Mutating a minibinder against a TfoX N-terminal domain-containing protein

The target was a TfoX N-terminal domain-containing protein from Alphaproteobacteria.

Target sequence: MPTPEQSQLCARIRNTLKTPHPVREVRMFGAIAFMVDERMVVAAHKNGDLLVRVDPQQSAALLCRDDTRQAEMGTGRAMGPGWLVAEGPLSEEQTAFWLGVAMTYHAQSGSSA

Starting binder sequence: SFDFEFENEEEALEELRRVLRRQVKIIKKLAKYPGVRAAAESALEHFDEIENTPDPEALYFALGYLISDVKSLRKRIARQ

The predicted pose of the binder on its target:
């Protein structure tokens, strides 16, 4: 059962994420993942943080933001440079920014044809 | 502790699914203990959907939290 923070973030993601590509929500352990073309673009963590899949080459620049940290697995291991966390609670503006980042990477990472 | 380096997507998915199935077997055994049964059953609820996820990094993400949940459940039983 989603937490209140998670539910609110999911609703905001749904309202912000506009794409003609198929979108599916997948409940995972500790998060709800948003799959576009069956690849995860963002996930809503149960604590209200937003997990974002980004271009690894842009990770260092994005980490300069004060709302951002390196993503870690539930085990505490880093997920690699292409996975960042935007610390919640997120404003509508922050949500739109991060979804834009994720969808730009999604478009360039070979979701063609 | 799982630290995967993926050379191709098909091999990564198959390996991650193997690890997932191992954790699920452990959780099914834990579900027999009344003190953790509800938590163990909740962890199993979405197994089929997660196992069939075609994105290996999404699956890797899910496994990290599953392994953490398994460790937590085992600690709860061991304290009994």
């Amino acid at each position: 059962m989603p937490t209140p923070e998670q539910s609110q973030l999911c609703a905001r993601i749904r309202n912000t994420l506009k794409t003609p590509h198929p979108v599916r929500e997948v409940r995972m352990f500790g998060a709800i993942a948003f799959m576009v073309d069956e690849r995860m673009v963002v996930a809503a963590h149960k604590n209200g943080d937003l997990l974002v899949r980004v271009d690894p080459q842009q990770s260092a620049a994005l980490l300069c933001r004060d709302d951002t940290r390196q993503a870690e697995m539930g085990t505490g291991r880093a997920m690699g440079p292409g996975w960042l966390v935007a610390e919640g609670p997120l404003s509508e503006e922050q949500t739109a920014f991060w979804l834009g980042v994720a969808m730009t990477y999604h478009a360039q990472s070979g979701s063609s044809a | 502790s799982f630290d995967f380096e993926f050379e191709n997507e098909e091999e990564a998915l198959e390996e991650l699914r193997r690890v997932l199935r191992r954790q699920v077997k452990i959780i099914k055994k834990l579900a027999k203990y009344p003190g953790v049964r509800a938590a163990a059953e909740s962890a199993l609820e979405h197994f089929d959907e997660i196992e069939n996820t075609p994105d290996p990094e999404a699956l890797y993400f899910a496994l990290g939290y599953l392994i953490s949940d398994v460790k937590s459940l085992r600690k709860r039983i061991a304290r009994q």

Every structure and effect reported here rests on a computed prediction of the interface, not on a measurement.

The first variant, Val24Ala with Pro54Ala, behaved as an improved binder in the prediction and became the best design so far. Binder position 24, in helix 1, had no steady target contact with either side chain. The binder's loop residue Pro54 had rested against target Glu38, and alanine gave that up, so the contacts did not explain the gain.

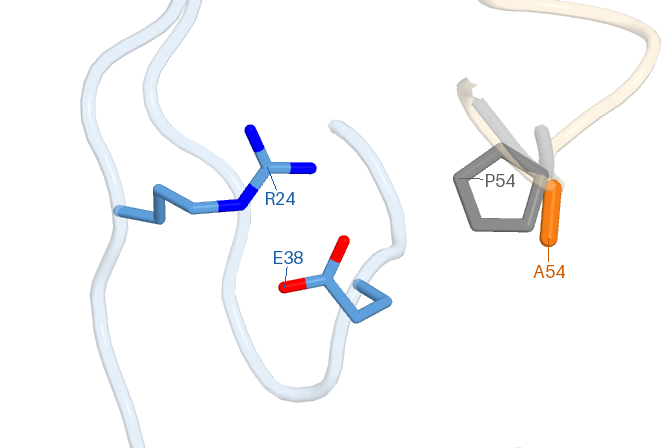
Pro54Ala near target Arg24 and Glu38, with the old side chain in gray, the new one in orange and target residues in blue. Here and below, any dashes link polar atoms that lie close in one sampled model; only those that persist from model to model count as bonds in the text.

Set against the best design so far, the Glu49Ser, Ala62Ser and Ser68Leu variant had far inferior predicted binding and was dropped. Glu49 had formed a salt bridge with target Arg24, Ala62 had sat against target Met28 and Phe29, and Ser68 had hydrogen bonded to the backbone of target Gly74. The new complex could not be modelled reliably. Losing the polar links, or putting a hydroxyl beside greasy side chains, may have been responsible.

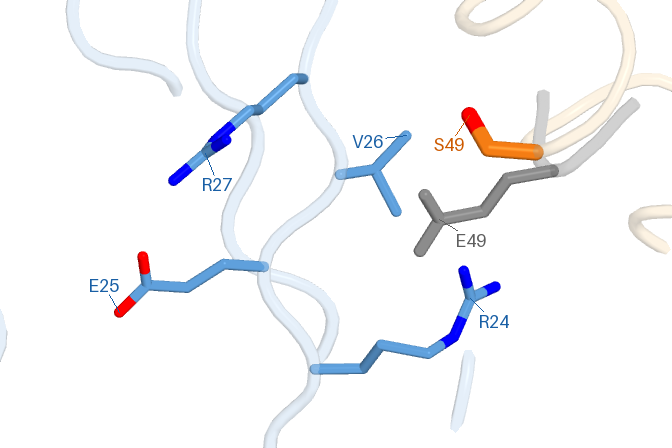
Glu49Ser with target Arg24, Glu25, Val26 and Arg27.

The Phe61Leu variant probably bound about as strongly, going by the prediction, and was not kept. From binder helix 3, Phe61 had reached target Met28, Ala31, Met40, Ala43, Leu51 and Met79. Leucine retained Met40, Leu51 and Met79 and added Met73, while binder Tyr65 gained target Ala31 but lost its hydrogen bond to target His45. This hydrophobic patch apparently did not require an aromatic ring.

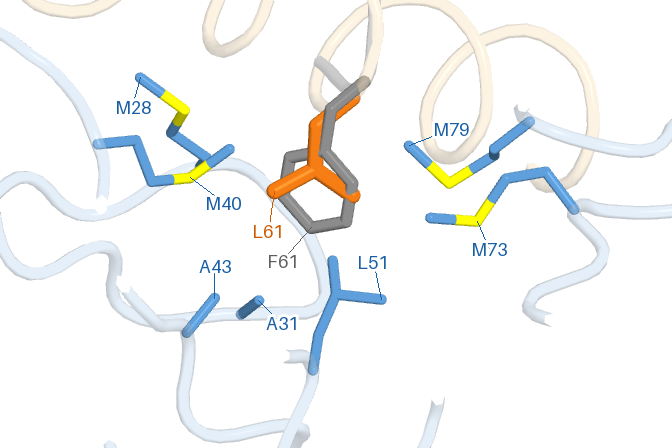
Phe61Leu among target residues including Met28, Met40, Leu51, Met73 and Met79.

One would expect the next variant, Glu9Gln with Leu20Arg, to bind more weakly than the best design so far, and it was discarded. The neutral glutamine lost Glu9's salt bridge to target Arg39, and position 20 made no lasting contact before or after. Binder Glu49 also let go of target Arg24 and Val26, and binder Ile50 of target Arg27, which suggests that these helix 1 mutations disturbed the seating of helix 2.

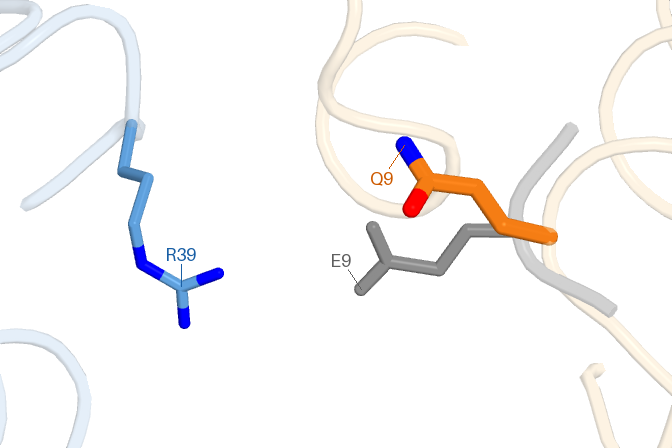
Glu9Gln with target Arg39.

Combining Leu20Phe and Gly64Leu hurt predicted binding, so neither was carried forward. Binder Leu20 had no regular partner on the target, whereas Gly64 had just grazed the target loop of Met73, Gly74 and Thr75. A leucine there might have crowded the loop, but the variant gave no dependable structure in which to check.

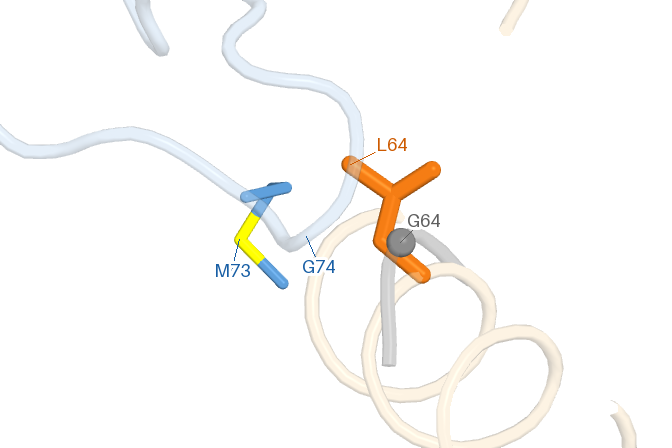
Gly64Leu with target Met73 and Gly74.

The variant with Ile50Leu, Ala58Val and Ser68Tyr behaved as a severely compromised binder when modelled, and was rejected. Ile50 had lain against target Arg27, Met28 and Phe29, Ala58 against target Met40, and Ser68 against target Gly74. Each mutation reshaped or enlarged a side chain already in contact, so a poor steric fit is plausible. The binder's new placement was too uncertain to single one out.

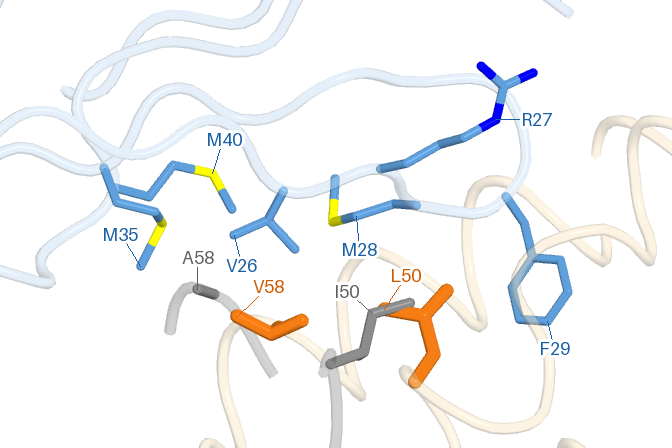
Ile50Leu and Ala58Val with target residues including Arg27, Met28, Phe29, Met35 and Met40.

When Glu45Arg with Tyr65His was compared with the best design so far, its computed binding was inferior, and it was set aside. Binder Glu45 had no steady contact, but Tyr65 had touched target Phe29, His45 and Gly74 and hydrogen bonded to that histidine. No trustworthy arrangement emerged for the variant. A smaller, more polar ring may have failed to span the same surface, though the charge reversal could also have mattered.

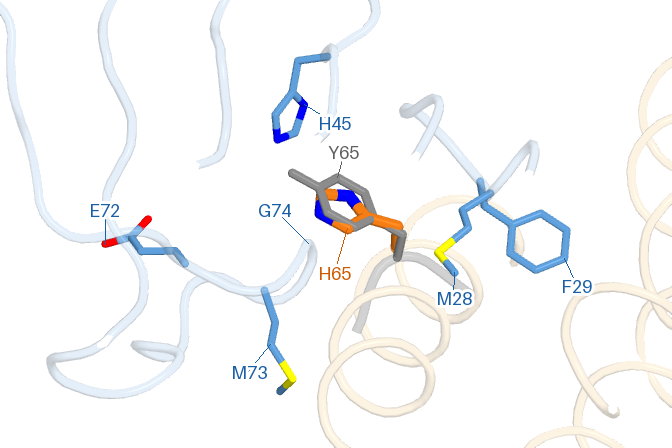
Tyr65His with target residues including Phe29, His45 and Gly74.

The His46Asp and Ile50Val variant probably bound far more strongly, as modelled, and became the best design so far. Binder His46 had leaned on target Arg27; aspartate kept that contact, reached target Phe29 and hydrogen bonded to its backbone. Val50 stayed on target Met28 and Phe29 but left Arg27. Binder Leu20 and Phe47 now also met Phe29, and binder Tyr65 met target Ala31, although the links from Glu9 to target Arg39 and from Glu49 to target Val26 disappeared. The smaller side chains may together have let the binder close around the target's Phe29 loop.

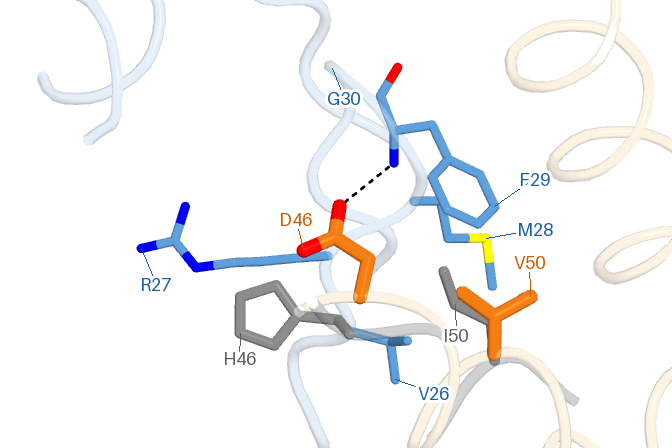
Ile50Val and His46Asp along the target stretch from Val26 to Gly30.

One would expect Glu49Pro with Ala62Glu to bind much more weakly than that design, and both mutations were dropped. Binder Glu49 had only skimmed the target strand from Arg24 to Arg27, while Ala62 had been tucked against target Met28 and Phe29. Without a reliable new complex, general chemistry offered two suspects: proline tends to break a helix, and a carboxylate is costly to bury against nonpolar groups.

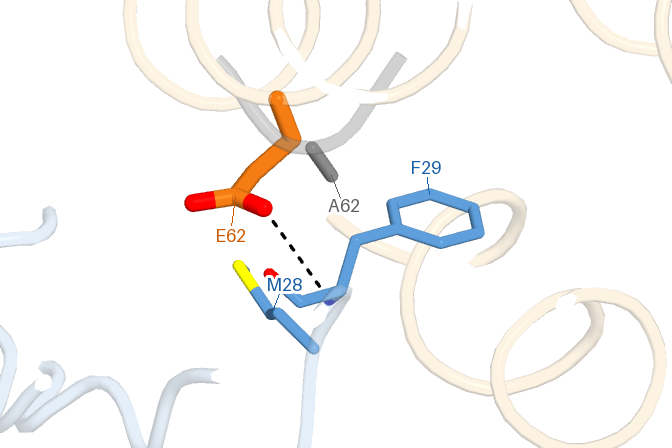
Ala62Glu with target Met28 and Phe29.

The Ala43Leu and Asp46Ile pair hurt binding in the prediction and was not adopted. Leu43 made fuller contact with target Phe29 than alanine had, and Ile46 still touched target Arg27 and Phe29, but the backbone hydrogen bond was gone. Binder Phe61 also lost target Met28, Ala31 and Ala43. These losses seemingly outweighed the gains, which included a salt bridge from binder Glu49 to target Arg27.

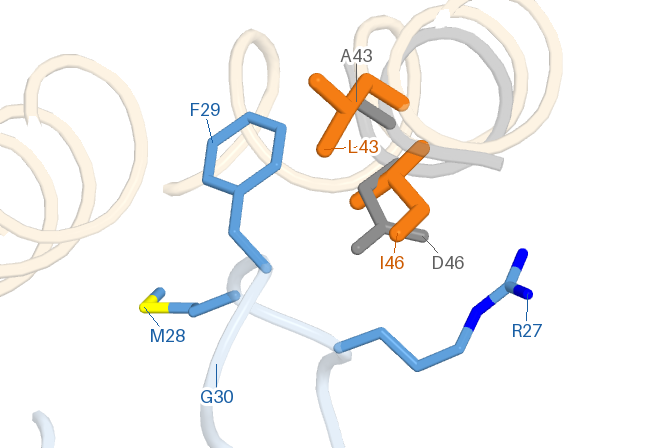
Asp46Ile and Ala43Leu with target Arg27, Met28, Phe29 and Gly30.

The variant carrying Phe2Ser, Glu49Leu and Tyr60Gly behaved as a badly compromised binder in the calculation and went no further. Binder position 2 had no stable contact, and position 49 remained marginal. Tyr60 had covered target Met73, which glycine could not do. That lost packing, along with glycine's tendency to loosen a helix, is a reasonable explanation, although the mutation was not tested alone.

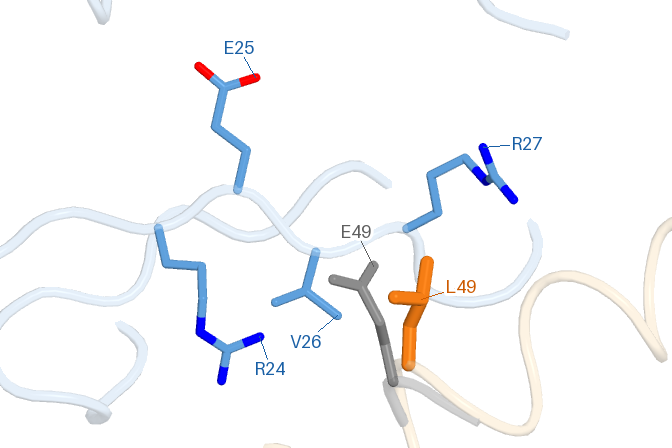
Glu49Leu beside the target stretch from Arg24 to Arg27.

Set beside the best design so far, Ile67Met with Asp69Asn was practically indistinguishable in predicted binding and was not retained. Methionine, like isoleucine, only brushed target Thr75. Asn69 hydrogen bonded to the backbone of target Phe29, a residue that Asp69 had scarcely reached. The new bond may have done little more than replace one to water.

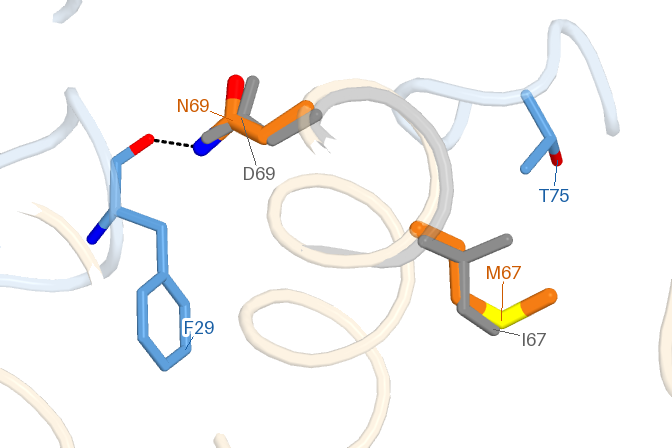
Asp69Asn and Ile67Met with target Phe29 and Thr75.

The Phe61Val variant probably bound more strongly, according to the prediction, and became the best design so far. Valine gave up target Met28, Ala31 and Ala43, kept Met40, Leu51 and Met79, and added Trp83. Elsewhere, binder Tyr60 reached target Met79 and binder Glu49 regained target Val26, while the losses included binder Glu57's salt bridge to target Arg53. Since leucine had made no difference in an earlier background, removing the ring was perhaps not enough, and valine's shorter shape may have let helix 3 settle better.

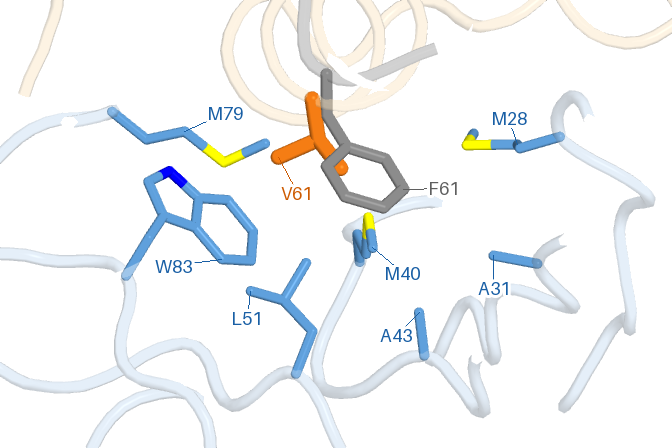
Phe61Val among target residues including Met28, Met40, Leu51, Met79 and Trp83.

One would expect the Phe47Tyr, Tyr60Phe and Tyr65Asp variant to bind far more weakly, and it was discarded. Phe47 had contacted target Phe29, Tyr60 target Met73 and Met79, and Tyr65 target Ala31, His45 and Leu51. The variant could not be placed with confidence. Putting a short, charged aspartate on a largely nonpolar patch was the most drastic change chemically, but adding a hydroxyl at binder position 47 or removing one at 60 could have contributed.

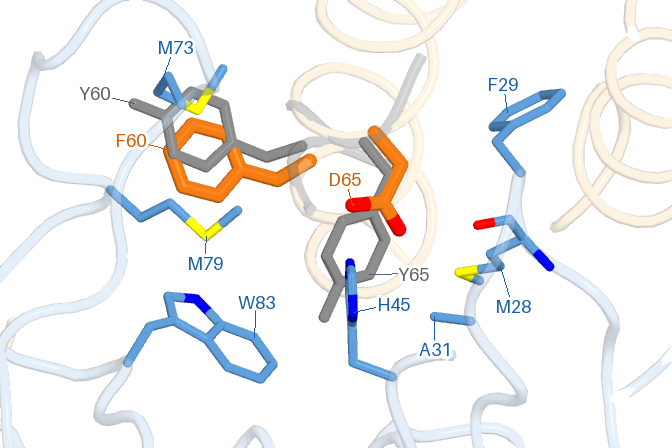
Tyr65Asp and Tyr60Phe, laid onto the earlier design's pose, with target residues including Ala31, His45, Met73 and Met79.

The Phe4Tyr mutation was about neutral for predicted binding and was left out. Neither ring at this binder loop position engaged the target consistently, so the extra hydroxyl presumably had nothing to offer the interface.

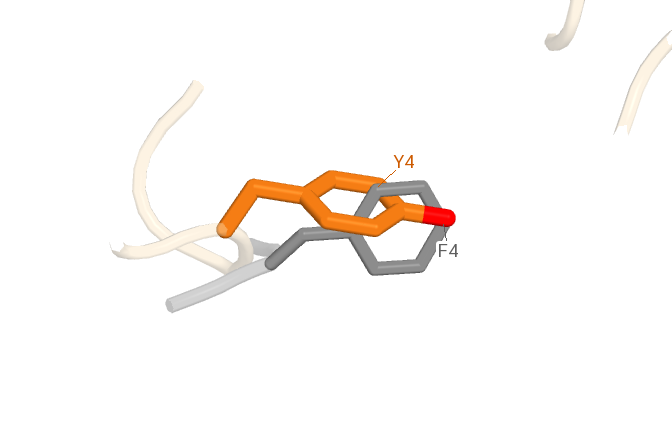
Phe4Tyr, with no target residue close enough to be drawn.

Variant Glu57Leu with Ile67Met behaved as a compromised binder in the prediction and was not kept. Leu57 still lay against target Arg53 and Trp83 but could not make glutamate's hydrogen bond to the tryptophan. Position 67 remained at the fringe near target Thr75, and a new salt bridge from binder Asp3 to target Arg77 did not compensate. Ile67Met had earlier been part of a neutral pair, which makes losing the glutamate the likelier cause.

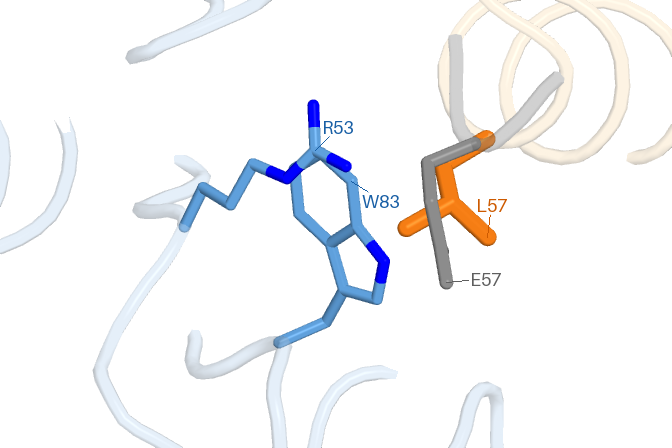
Glu57Leu with target Arg53 and Trp83.

Compared with the best design so far, the Asn8Ser, Glu51Ile and Asp69Tyr variant had superior computed binding and took its place. Binder positions 8 and 51 had no persistent target contact before or after. Tyr69 lay against target Phe29, as Asp69 by then did, and an aromatic ring plausibly suited that neighbor better than a charge. Binder Tyr65 also gained Phe29 as Val50 and Ala62 lost it, and binder Lys71 hydrogen bonded to the backbone of target Gly74. The credit belongs to the three mutations jointly.

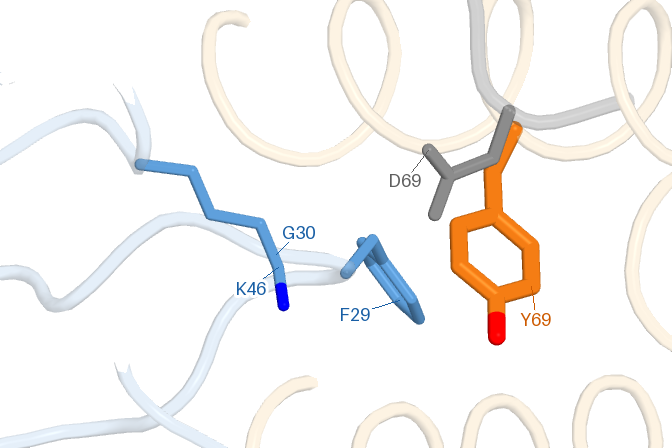
Asp69Tyr with target Phe29, Gly30 and Lys46.

The Ser68Met variant probably bound about as strongly, by the prediction, and was not taken forward. Methionine rested on target Gly74, which serine now hardly touched, without evident benefit. Bulk was thus tolerated here in this background, a reason not to blame the earlier leucine and tyrosine results on size at position 68 alone.

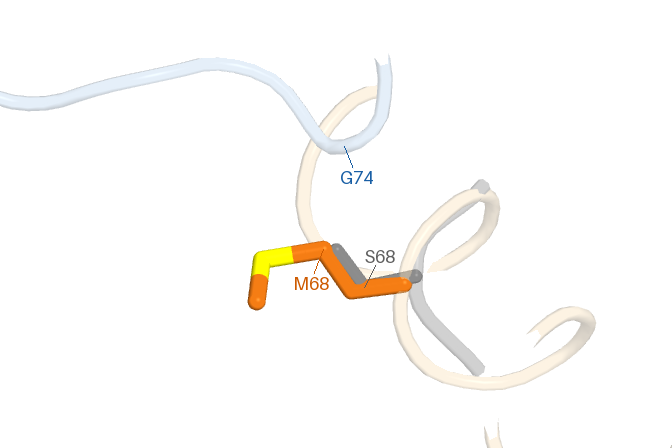
Ser68Met with target Gly74.

One would expect the Phe47Thr, Ala62Gly and Tyr65Leu variant to bind more weakly than the best design so far, and it was rejected. Thr47 still touched target Phe29, and binder Val50 regained it, but Gly62 lost most of alanine's contact with target Met28. Leu65 kept target Met28 and Phe29 while losing Ala31 and His45, including the hydrogen bond. The smaller side chains likely left this region underfilled.

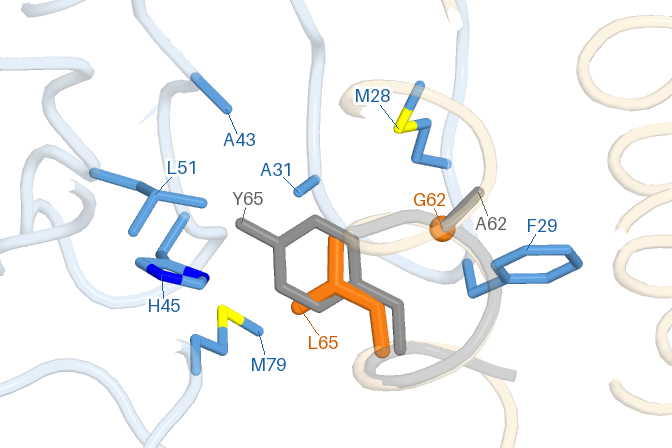
Tyr65Leu and Ala62Gly with target residues including Met28, Phe29, Ala31 and His45.

The best design overall carried Asn8Ser, Val24Ala, His46Asp, Ile50Val, Glu51Ile, Pro54Ala, Phe61Val and Asp69Tyr. It was predicted to bind far better than the starting design, with a confidently modelled interface.

Final binder sequence: SFDFEFESEEEALEELRRVLRRQAKIIKKLAKYPGVRAAAESALEDFDEVINTADPEALYVALGYLISYVKSLRKRIARQ

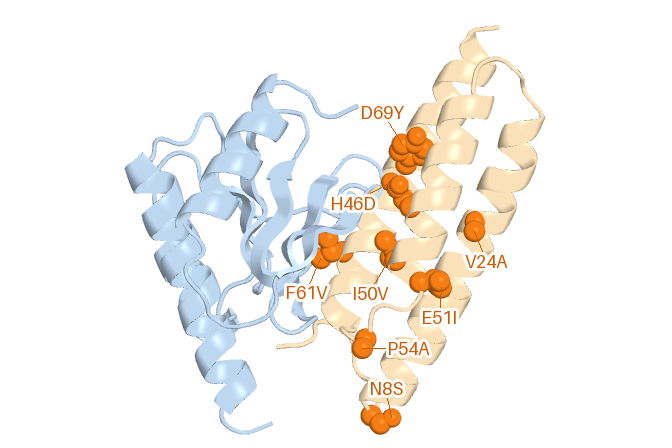
The whole final complex, with the target in pale blue, the binder in pale orange and side chains that differ from the start as orange spheres.

Overall, the predictions favored a binder that surrounded target Phe29 with aromatic and nonpolar side chains, here Phe47, Tyr65, Leu66 and Tyr69. Tyrosine suited position 65, where it also hydrogen bonded to target His45. Beside these, they favored compact hydrophobic residues: Ala62 on target Met28, Ala58 on target Met40, and Val61 among target Met40, Leu51, Met79 and Trp83. The valine was the only gain traced to a single mutation. Binder Tyr60 extended this surface over target Met73 and Met79.

Around that core, the favored design used acidic side chains. Binder Asp46 bonded to the backbone of target Phe29 and, with binder Glu45, paired with target Arg27. Binder Asp55 paired with target Arg53, and binder Glu57 hydrogen bonded to target Trp83.

The predictions disfavored variants that replaced binder Tyr65 or Ala62, made Asp46 or Glu57 hydrophobic, enlarged Ala58 or Gly64, or put proline or glycine into the interface helices. Every variant replacing binder Glu49 also fared much worse, despite its modest contacts. All of these warnings came from combined mutations, so they mark positions to treat carefully without proving a cause.